Q: What surface of ketosteroid isomerase does this 63-residue minibinder cover?

The target is: MKSNIETIKELYQDFSKGDTNAIKEKFAPDIEWIQMKGFPNGGHHIGFDAILKNVFQNFGDNWTSWAATIDEYVDAGESVFAIGRYKGTYAKTGKSMTSDFAHRYVLKNGKITKFTQYTDTKLVAEVME

The starting binder is: MKTMEELRKEFERLMEKYAELGGEGNMQYFMAVLYAYYAKTPEELEKAIEKIRKAIEVAEAAQ

Predicted complex (target, then binder):
């Protein structure tokens, strides 16, 4: 059986390659996806369709580039943390930023049930002026 | 007027080009794949193509 940390490492590879079916298969049907308060798409998003529409599409539409680089994974049992950095260029202003993040994933029976983003929202907001 | 088949071939060529420029890992790559996956009409697929062309322009400018 695949470990939770292996599942999360694969998840980032799936995002990198655009493997939507592999991503959806890792999500619980009622996955709760929490973007940090103060982030442009801040709030709670439930299920893949809401996440796609309100989170992923927001990045695709409003940024000319947006990527996450993972520096470290931390195995915390039923949770896995991915520690890394965002790099993005905001389309309207052309300004670029980097911001550190922690992503927390909660897994049950090999499926992701909850995602929480922790990041420096000031650095992101400054490029949107 | 291009067909869905012609547009999907063009889309795949552009995605290969974007990947060669280091585009894998960007949300723009991920979203282009999704737009093309859900496209039902030539007009919808042309939107995916436009997105990836813009991403290629950005990647080329960063070279």
């Amino acid at each position: 059986m695949k470990s939770n940390i292996e599942t999360i490492k694969e998840l980032y590879q799936d995002f990198s390659k655009g493997d939507t079916n592999a991503i959806k298969e890792k999500f619980a049907p009622d996955i709760e996806w929490i973007q940090m308060k103060g982030f442009p798409n801040g709030g709670h998003h439930i299920g893949f369709d809401a996440i796609l529409k309100n989170v992923f599409q927001n990045f695709g539409d409003n940024w000319t580039s947006w990527a996450a680089t993972i520096d470290e994974y931390v195995d915390a049992g039923e949770s896995v943390f991915a520690i890394g950095r965002y790099k993005g260029t905001y389309a309207k202003t052309g300004k670029s930023m980097t911001s550190d993040f922690a992503h927390r994933y909660v897994l049950k029976n090999g499926k992701i049930t909850k995602f929480t983003q922790y990041t420096d929202t000031k650095l992101v907001a400054e490029v949107m002026e | 007027m291009k067909t869905m088949e012609e547009l999907r071939k063009e889309f795949e060529r552009l995605m290969e080009k974007y990947a060669e420029l280091g585009g894998e890992g960007n949300m723009q790559y991920f979203m282009a794949v999704l737009y093309a996956y859900y496209a039902k009409t030539p007009e919808e697929l042309e939107k995916a193509i436009e997105k990836i062309r813009k991403a290629i322009e950005v990647a080329e400018a960063a070279q």

A: It covers a hydrophobic patch that includes target Phe15, Ile23, Leu52, Phe56 and Trp66, along with nearby polar side chains and accessible backbone. The binder's second helix makes most of the contacts, helped by the preceding loop and the third helix. All structures and binding outcomes here are computed, and none is measured.

Q: Each design is compared with the best so far, the baseline. What happens with binder Leu34 to Val?

A: It is predicted to improve binding, and Val34 enters the baseline. From the second helix, leucine touches target Thr20 and Leu52, whereas valine touches only Leu52. A smaller hydrophobic side chain may let the helix settle more comfortably.

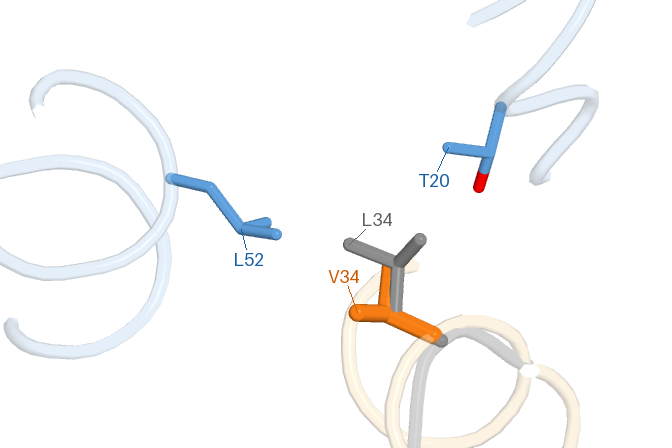
Binder Leu34 to Val, with the old side chain gray, the new one orange, and target Thr20 and Leu52 blue. Here and below, any dashes link polar atoms that lie close in one sampled model; the text goes by what most predictions agree on, which may be fewer bonds.

Q: What about Val58 to Glu, in the binder's third helix?

A: This is predicted to impair binding severely. Valine rests against target Thr64, while the glutamate design has no reliable placement on the target. A longer, charged side chain may fit poorly where a compact nonpolar one sits.

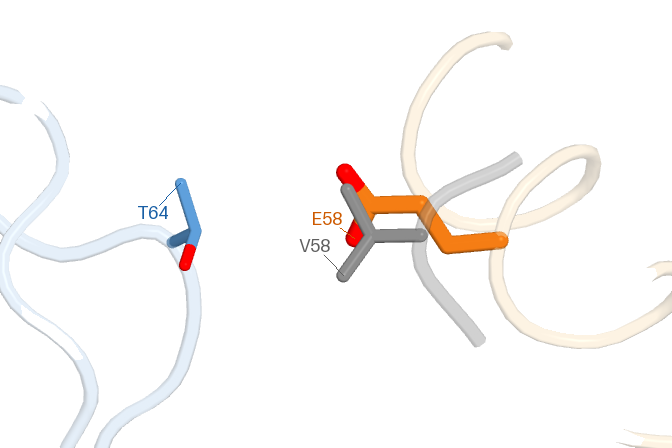
Binder Val58 to Glu, shown with target Thr64.

Q: And Met27 to Asp, early in the second helix?

A: Predicted binding is greatly impaired. Methionine lies against target Phe56, Phe59 and Trp66, and its backbone hydrogen-bonds to that of Trp66. Aspartate leaves the binding geometry uncertain, plausibly because it is too short to fill this aromatic site and its charge is costly to bury.

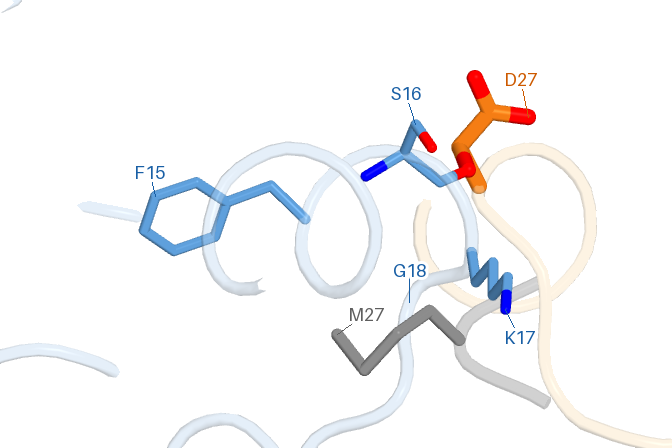
Binder Met27 to Asp, with the old binder overlaid on the new pose and target Phe15, Ser16, Lys17 and Gly18 drawn.

Q: How does the neighbouring mutation, Gln28 to His, fare?

A: It is predicted to impair binding sharply. Glutamine hydrogen-bonds to the target backbone at Phe59, Trp63 and Trp66 and leans on Thr64 and Ser65. No dependable complex emerges with histidine, whose rigid ring may be unable to place donors and acceptors where the flexible amide does.

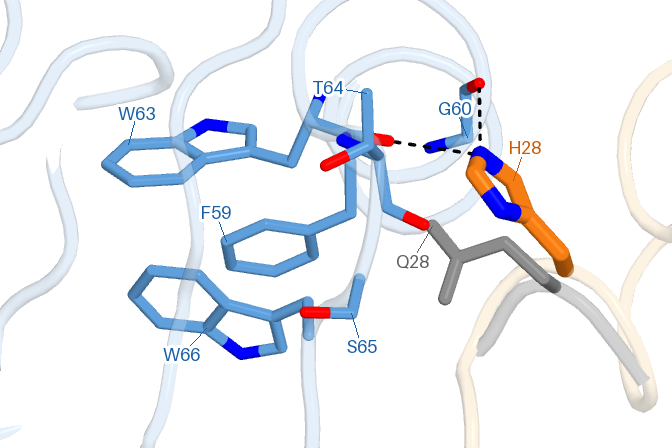
Binder Gln28 to His among target Phe59, Gly60, Trp63, Thr64, Ser65 and Trp66.

Q: What does Tyr35 to Leu do, further along that helix?

A: A large impairment of binding is predicted. Tyrosine contacts target Gln57 and hydrogen-bonds to Asp61, but with leucine the binder's position is in doubt. Leucine has neither the reach nor the hydroxyl, which probably matter at this polar edge.

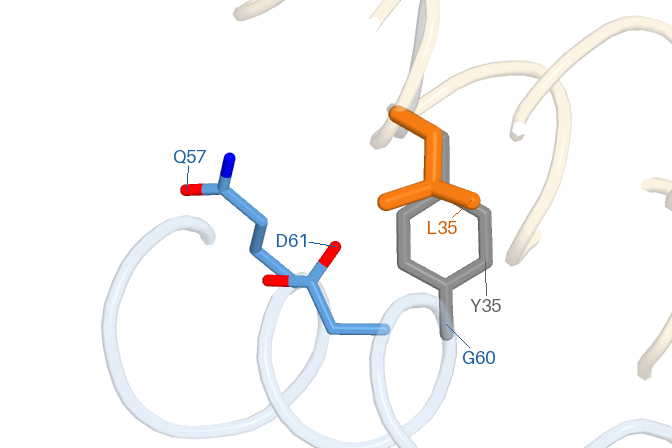
Binder Tyr35 to Leu, with the old binder overlaid on the new pose and target Gln57, Gly60 and Asp61 drawn.

Q: What if binder Gln28 goes to Leu?

A: That is predicted to impair binding greatly, leaving no trustworthy arrangement. Leucine's side chain cannot make glutamine's hydrogen bonds to the target backbone. Taken with histidine, this suggests that the site needs both polarity and a particular geometry.

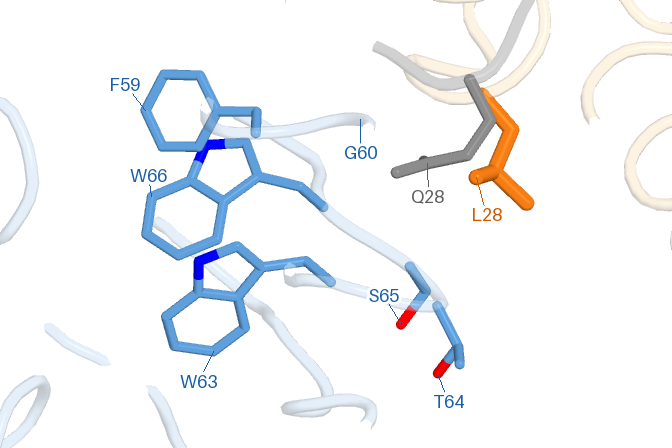
Binder Gln28 to Leu among target Phe59, Gly60, Trp63, Thr64, Ser65 and Trp66.

Q: And Met27 to Lys?

A: The mutation is expected to impair binding severely. Lysine is long and flexible like methionine, yet no convincing interface replaces the packing against target Phe56, Phe59 and Trp66. Since either charge does badly, the site likely needs a nonpolar side chain.

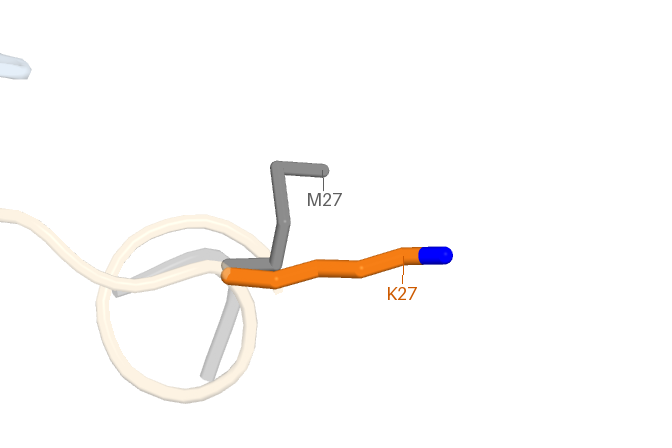
Binder Met27 to Lys, with the old binder overlaid on the new pose and no target residue near enough to draw.

Q: What comes of Phe30 to Trp, in the binder's second helix?

A: It is predicted to impair binding. Phenylalanine nestles among target Phe15, Gly18, Ile23, Leu52 and Phe56. The tryptophan design cannot be placed with confidence, perhaps because its larger ring system overfills that hollow.

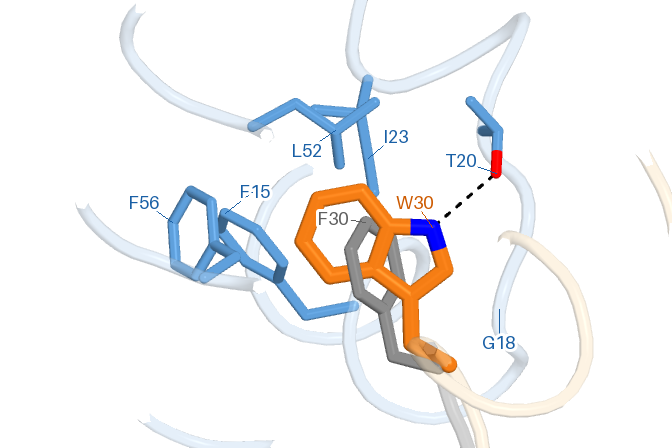
Binder Phe30 to Trp with target Phe15, Gly18, Thr20, Ile23, Leu52 and Phe56.

Q: And next door, Met31 to Val?

A: Here too, predicted binding is impaired. Methionine stretches across target Leu52, Phe56, Gln57 and Gly60, while valine gives no well-defined complex. A short, branched side chain may surrender that packing and offer nothing in exchange.

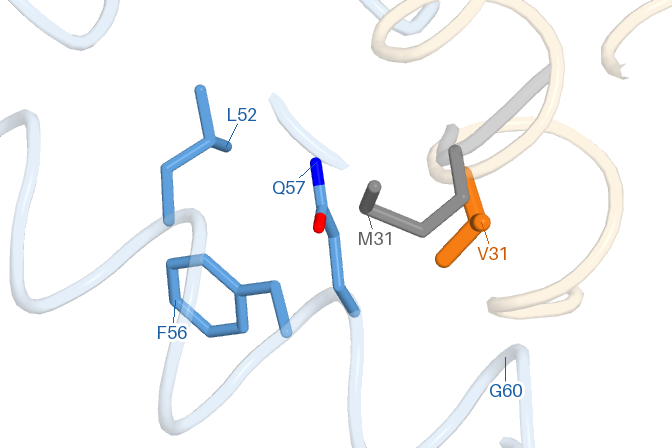
Binder Met31 to Val with target Leu52, Phe56, Gln57 and Gly60.

Q: How about Tyr38 to Met, later in the same helix?

A: This design is predicted to impair binding heavily, and its docking is uncertain. Tyrosine only grazes target Leu52 in the baseline, so the contacts do not explain so large an effect.

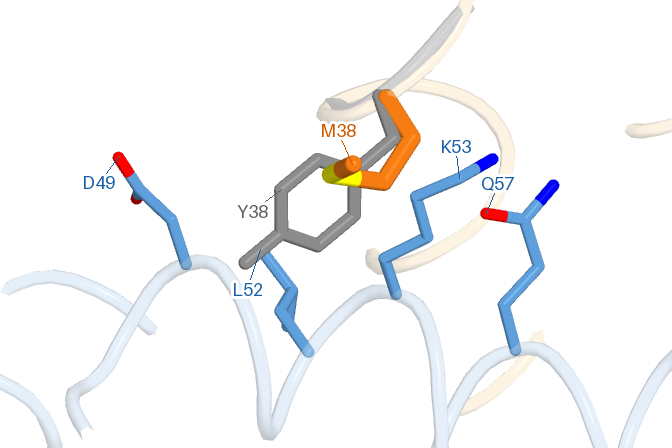
Binder Tyr38 to Met, with the old binder overlaid on the new pose and target Asp49, Leu52, Lys53 and Gln57 drawn.

Q: What happens with binder Met31 to Ser?

A: It is predicted to improve binding greatly, so Ser31 joins Val34 in the baseline. Methionine's packing gives way to hydrogen bonds with the target backbone at Phe56, Gln57 and Gly60. A small hydroxyl-bearing side chain may allow a close approach while satisfying backbone groups, which valine cannot do.

Elsewhere, binder Phe30 and Tyr37 gain contact with target Thr20, and binder Val34 with target Gln57. Binder Gln28 loses its bond to target Phe59, and binder Val58 leaves target Thr64.

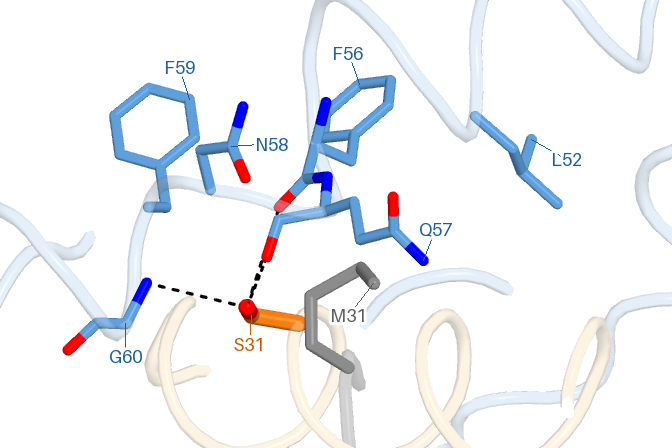
Binder Met31 to Ser with target Leu52, Phe56, Gln57, Asn58, Phe59 and Gly60.

Q: And Val34 to Ser?

A: Binding is predicted to be strongly impaired. Valine touches target Leu52 and Gln57; serine keeps the former contact and hydrogen-bonds to the latter. Among other shifts, however, binder Ser31 loses its bond to the Gln57 backbone, and binder Phe30 trades target Thr20 for Leu52. With valine ahead of both leucine and serine, this position seems to suit modest hydrophobic bulk.

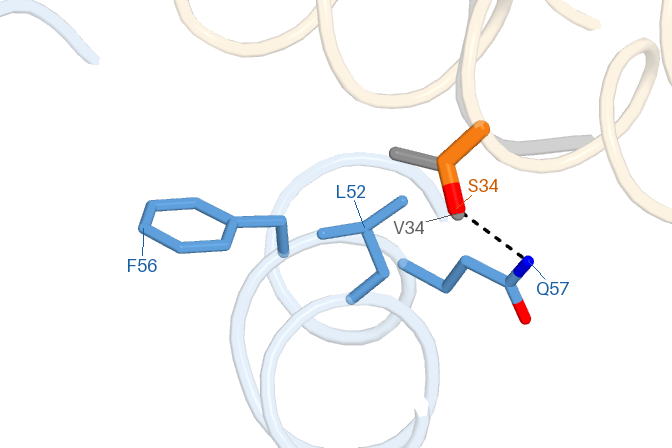
Binder Val34 to Ser with target Leu52, Phe56 and Gln57.

Q: What about Glu24 to Ala, in the binder's loop?

A: Predicted binding is essentially unchanged, and the baseline keeps glutamate. Either residue merely brushes target Ser16. Binder Gly25 loses its hydrogen bonds to Ser16 while binder Asn26 gains contact with target Ser65, so these changes may cancel or matter little.

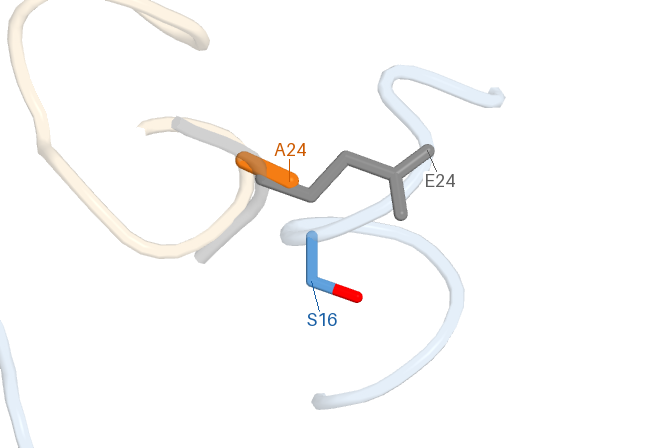
Binder Glu24 to Ala beside target Ser16.

Q: How does Phe30 to Ala turn out?

A: It is predicted to impair binding greatly. The ring reaches target Phe15, Gly18, Thr20, Ile23 and Phe56, whereas alanine meets only Ser16 and Phe56. Binder Gly25 and Tyr29 also lose contacts with target Ser16 and Lys17, respectively, and gains elsewhere do not compensate. Alanine probably underfills the hollow that tryptophan crowds.

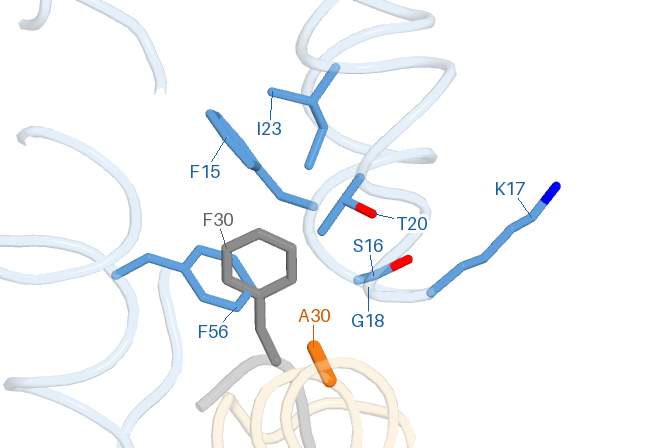
Binder Phe30 to Ala with target Phe15, Ser16, Lys17, Gly18, Thr20, Ile23 and Phe56.

Q: And binder Ser31 to Ile?

A: The prediction is severely impaired binding, with no reliable bound structure. Isoleucine lacks a hydroxyl for the target backbone at Phe56, Gln57 and Gly60. Like valine, it branches close to the main chain and may obstruct a close approach.

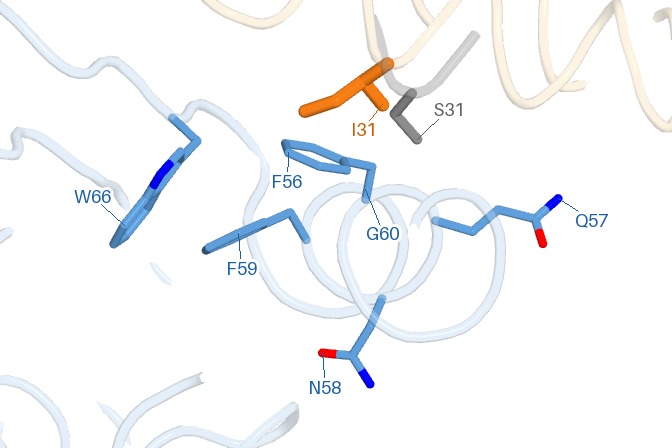
Binder Ser31 to Ile with target Phe56, Gln57, Asn58, Phe59, Gly60 and Trp66.

Q: What does Asn26 to Trp do, at the start of the second helix?

A: It is predicted to improve binding, and Trp26 is carried forward. Asparagine scarcely reaches target Ser65 and Trp66. Tryptophan lies against target Tyr12, Phe15, Ser16 and Ala68 and hydrogen-bonds to the Ala68 backbone, so its broad ring and NH group appear to suit an underused surface.

Binder Glu24 also gains packing and a hydrogen bond with target Thr69. These gains seem to outweigh the lost backbone bonds from binder Gly25 to target Ser16 and from binder Met27 to target Trp66.

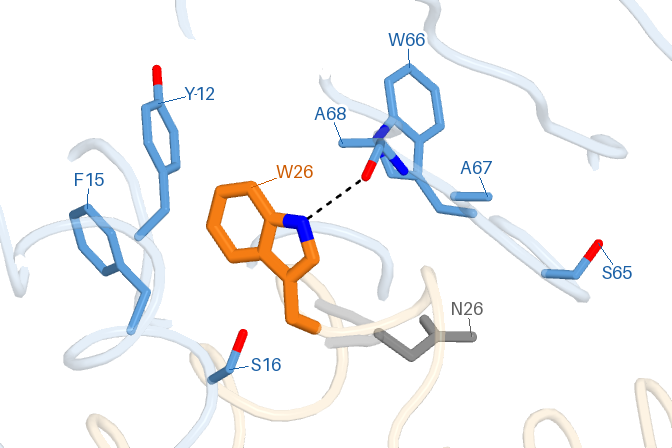
Binder Asn26 to Trp with target Tyr12, Phe15, Ser16, Ser65, Trp66, Ala67 and Ala68.

Q: What about Val33 to Asn, midway along that helix?

A: This is expected to impair binding strongly. Both side chains touch target Gly18, but asparagine may pay to shed water without gaining a hydrogen bond there. Binder Glu24 also loses its hold on target Thr69, although other contacts return, including the bond from binder Tyr35 to target Asp61.

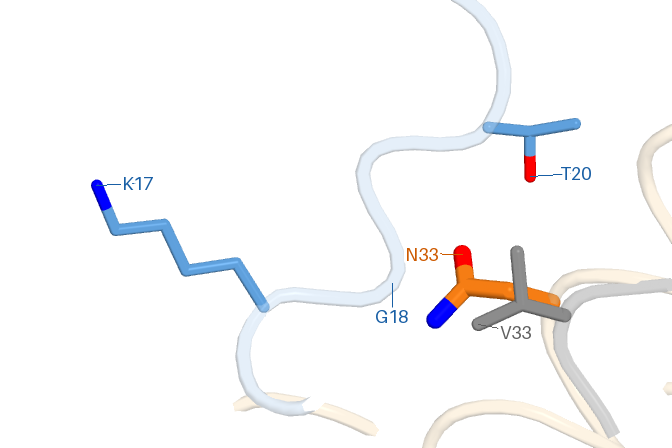
Binder Val33 to Asn with target Lys17, Gly18 and Thr20.

Q: And binder Val58 to Met?

A: It is predicted to impair binding severely. Valine sits against target Ser65 in this baseline, and methionine leaves the complex unresolved. Since glutamate also does badly, length or shape may matter more than charge, though this small contact hardly explains the size of the effect.

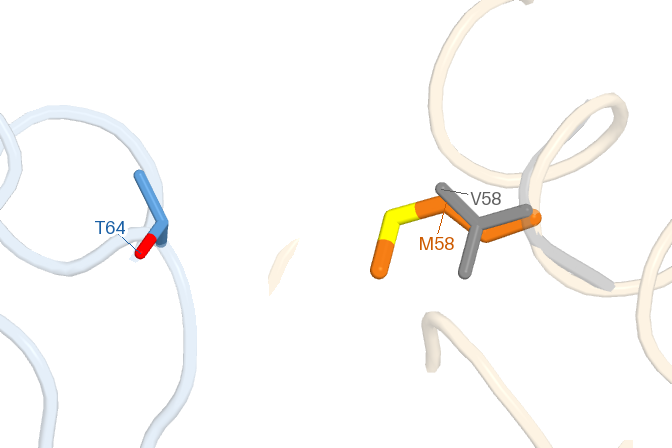
Binder Val58 to Met, with the old binder overlaid on the new pose and target Thr64 drawn.

Q: Which design is best overall?

A: The one combining Leu34 to Val, Met31 to Ser and Asn26 to Trp. Together they are predicted to improve binding greatly over the start, and the interface is modelled with confidence.

Its sequence is: MKTMEELRKEFERLMEKYAELGGEGWMQYFSAVVYAYYAKTPEELEKAIEKIRKAIEVAEAAQ

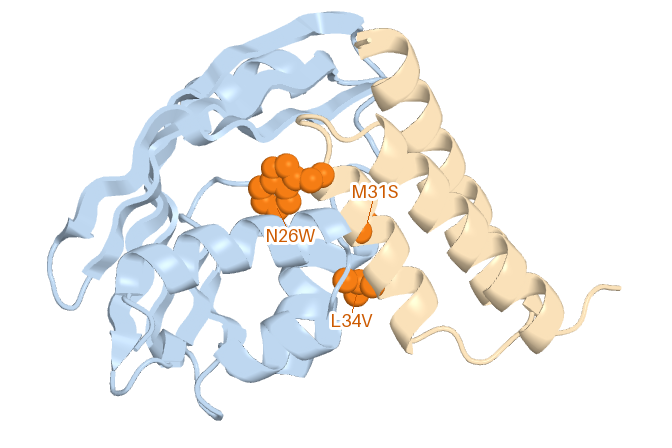
The whole final complex, with the target pale blue, the binder pale orange, and the changed side chains Trp26, Ser31 and Val34 as orange spheres.

Q: So what does this target want from a binder?

A: The predictions favor a helix that combines well-sized hydrophobic side chains with hydrogen bonds to the target backbone. Binder Trp26 covers target Tyr12, Phe15 and Ala68; binder Met27 lies among target Phe59, Trp66 and Tyr86; and binder Phe30 fills the hollow by target Ile23 and Phe56. The polar anchors are binder Gln28, bonding to the backbone of target Gly60, Trp63 and Trp66, and the small Ser31, bonding to that of target Phe56, Gln57 and Phe59.

Around this core, the predictions favor compact valines at binder positions 33, 34 and 58 and tyrosines at 35 and 38, the last hydrogen-bonding to target Asp49 in the final model. They disfavor charge at binder position 27, histidine or leucine at 28, a larger or much smaller residue at 30, and nonpolar bulk at 31. They also argue against polar replacements at 33 and 34, aliphatic replacements for those tyrosines, and longer side chains at 58.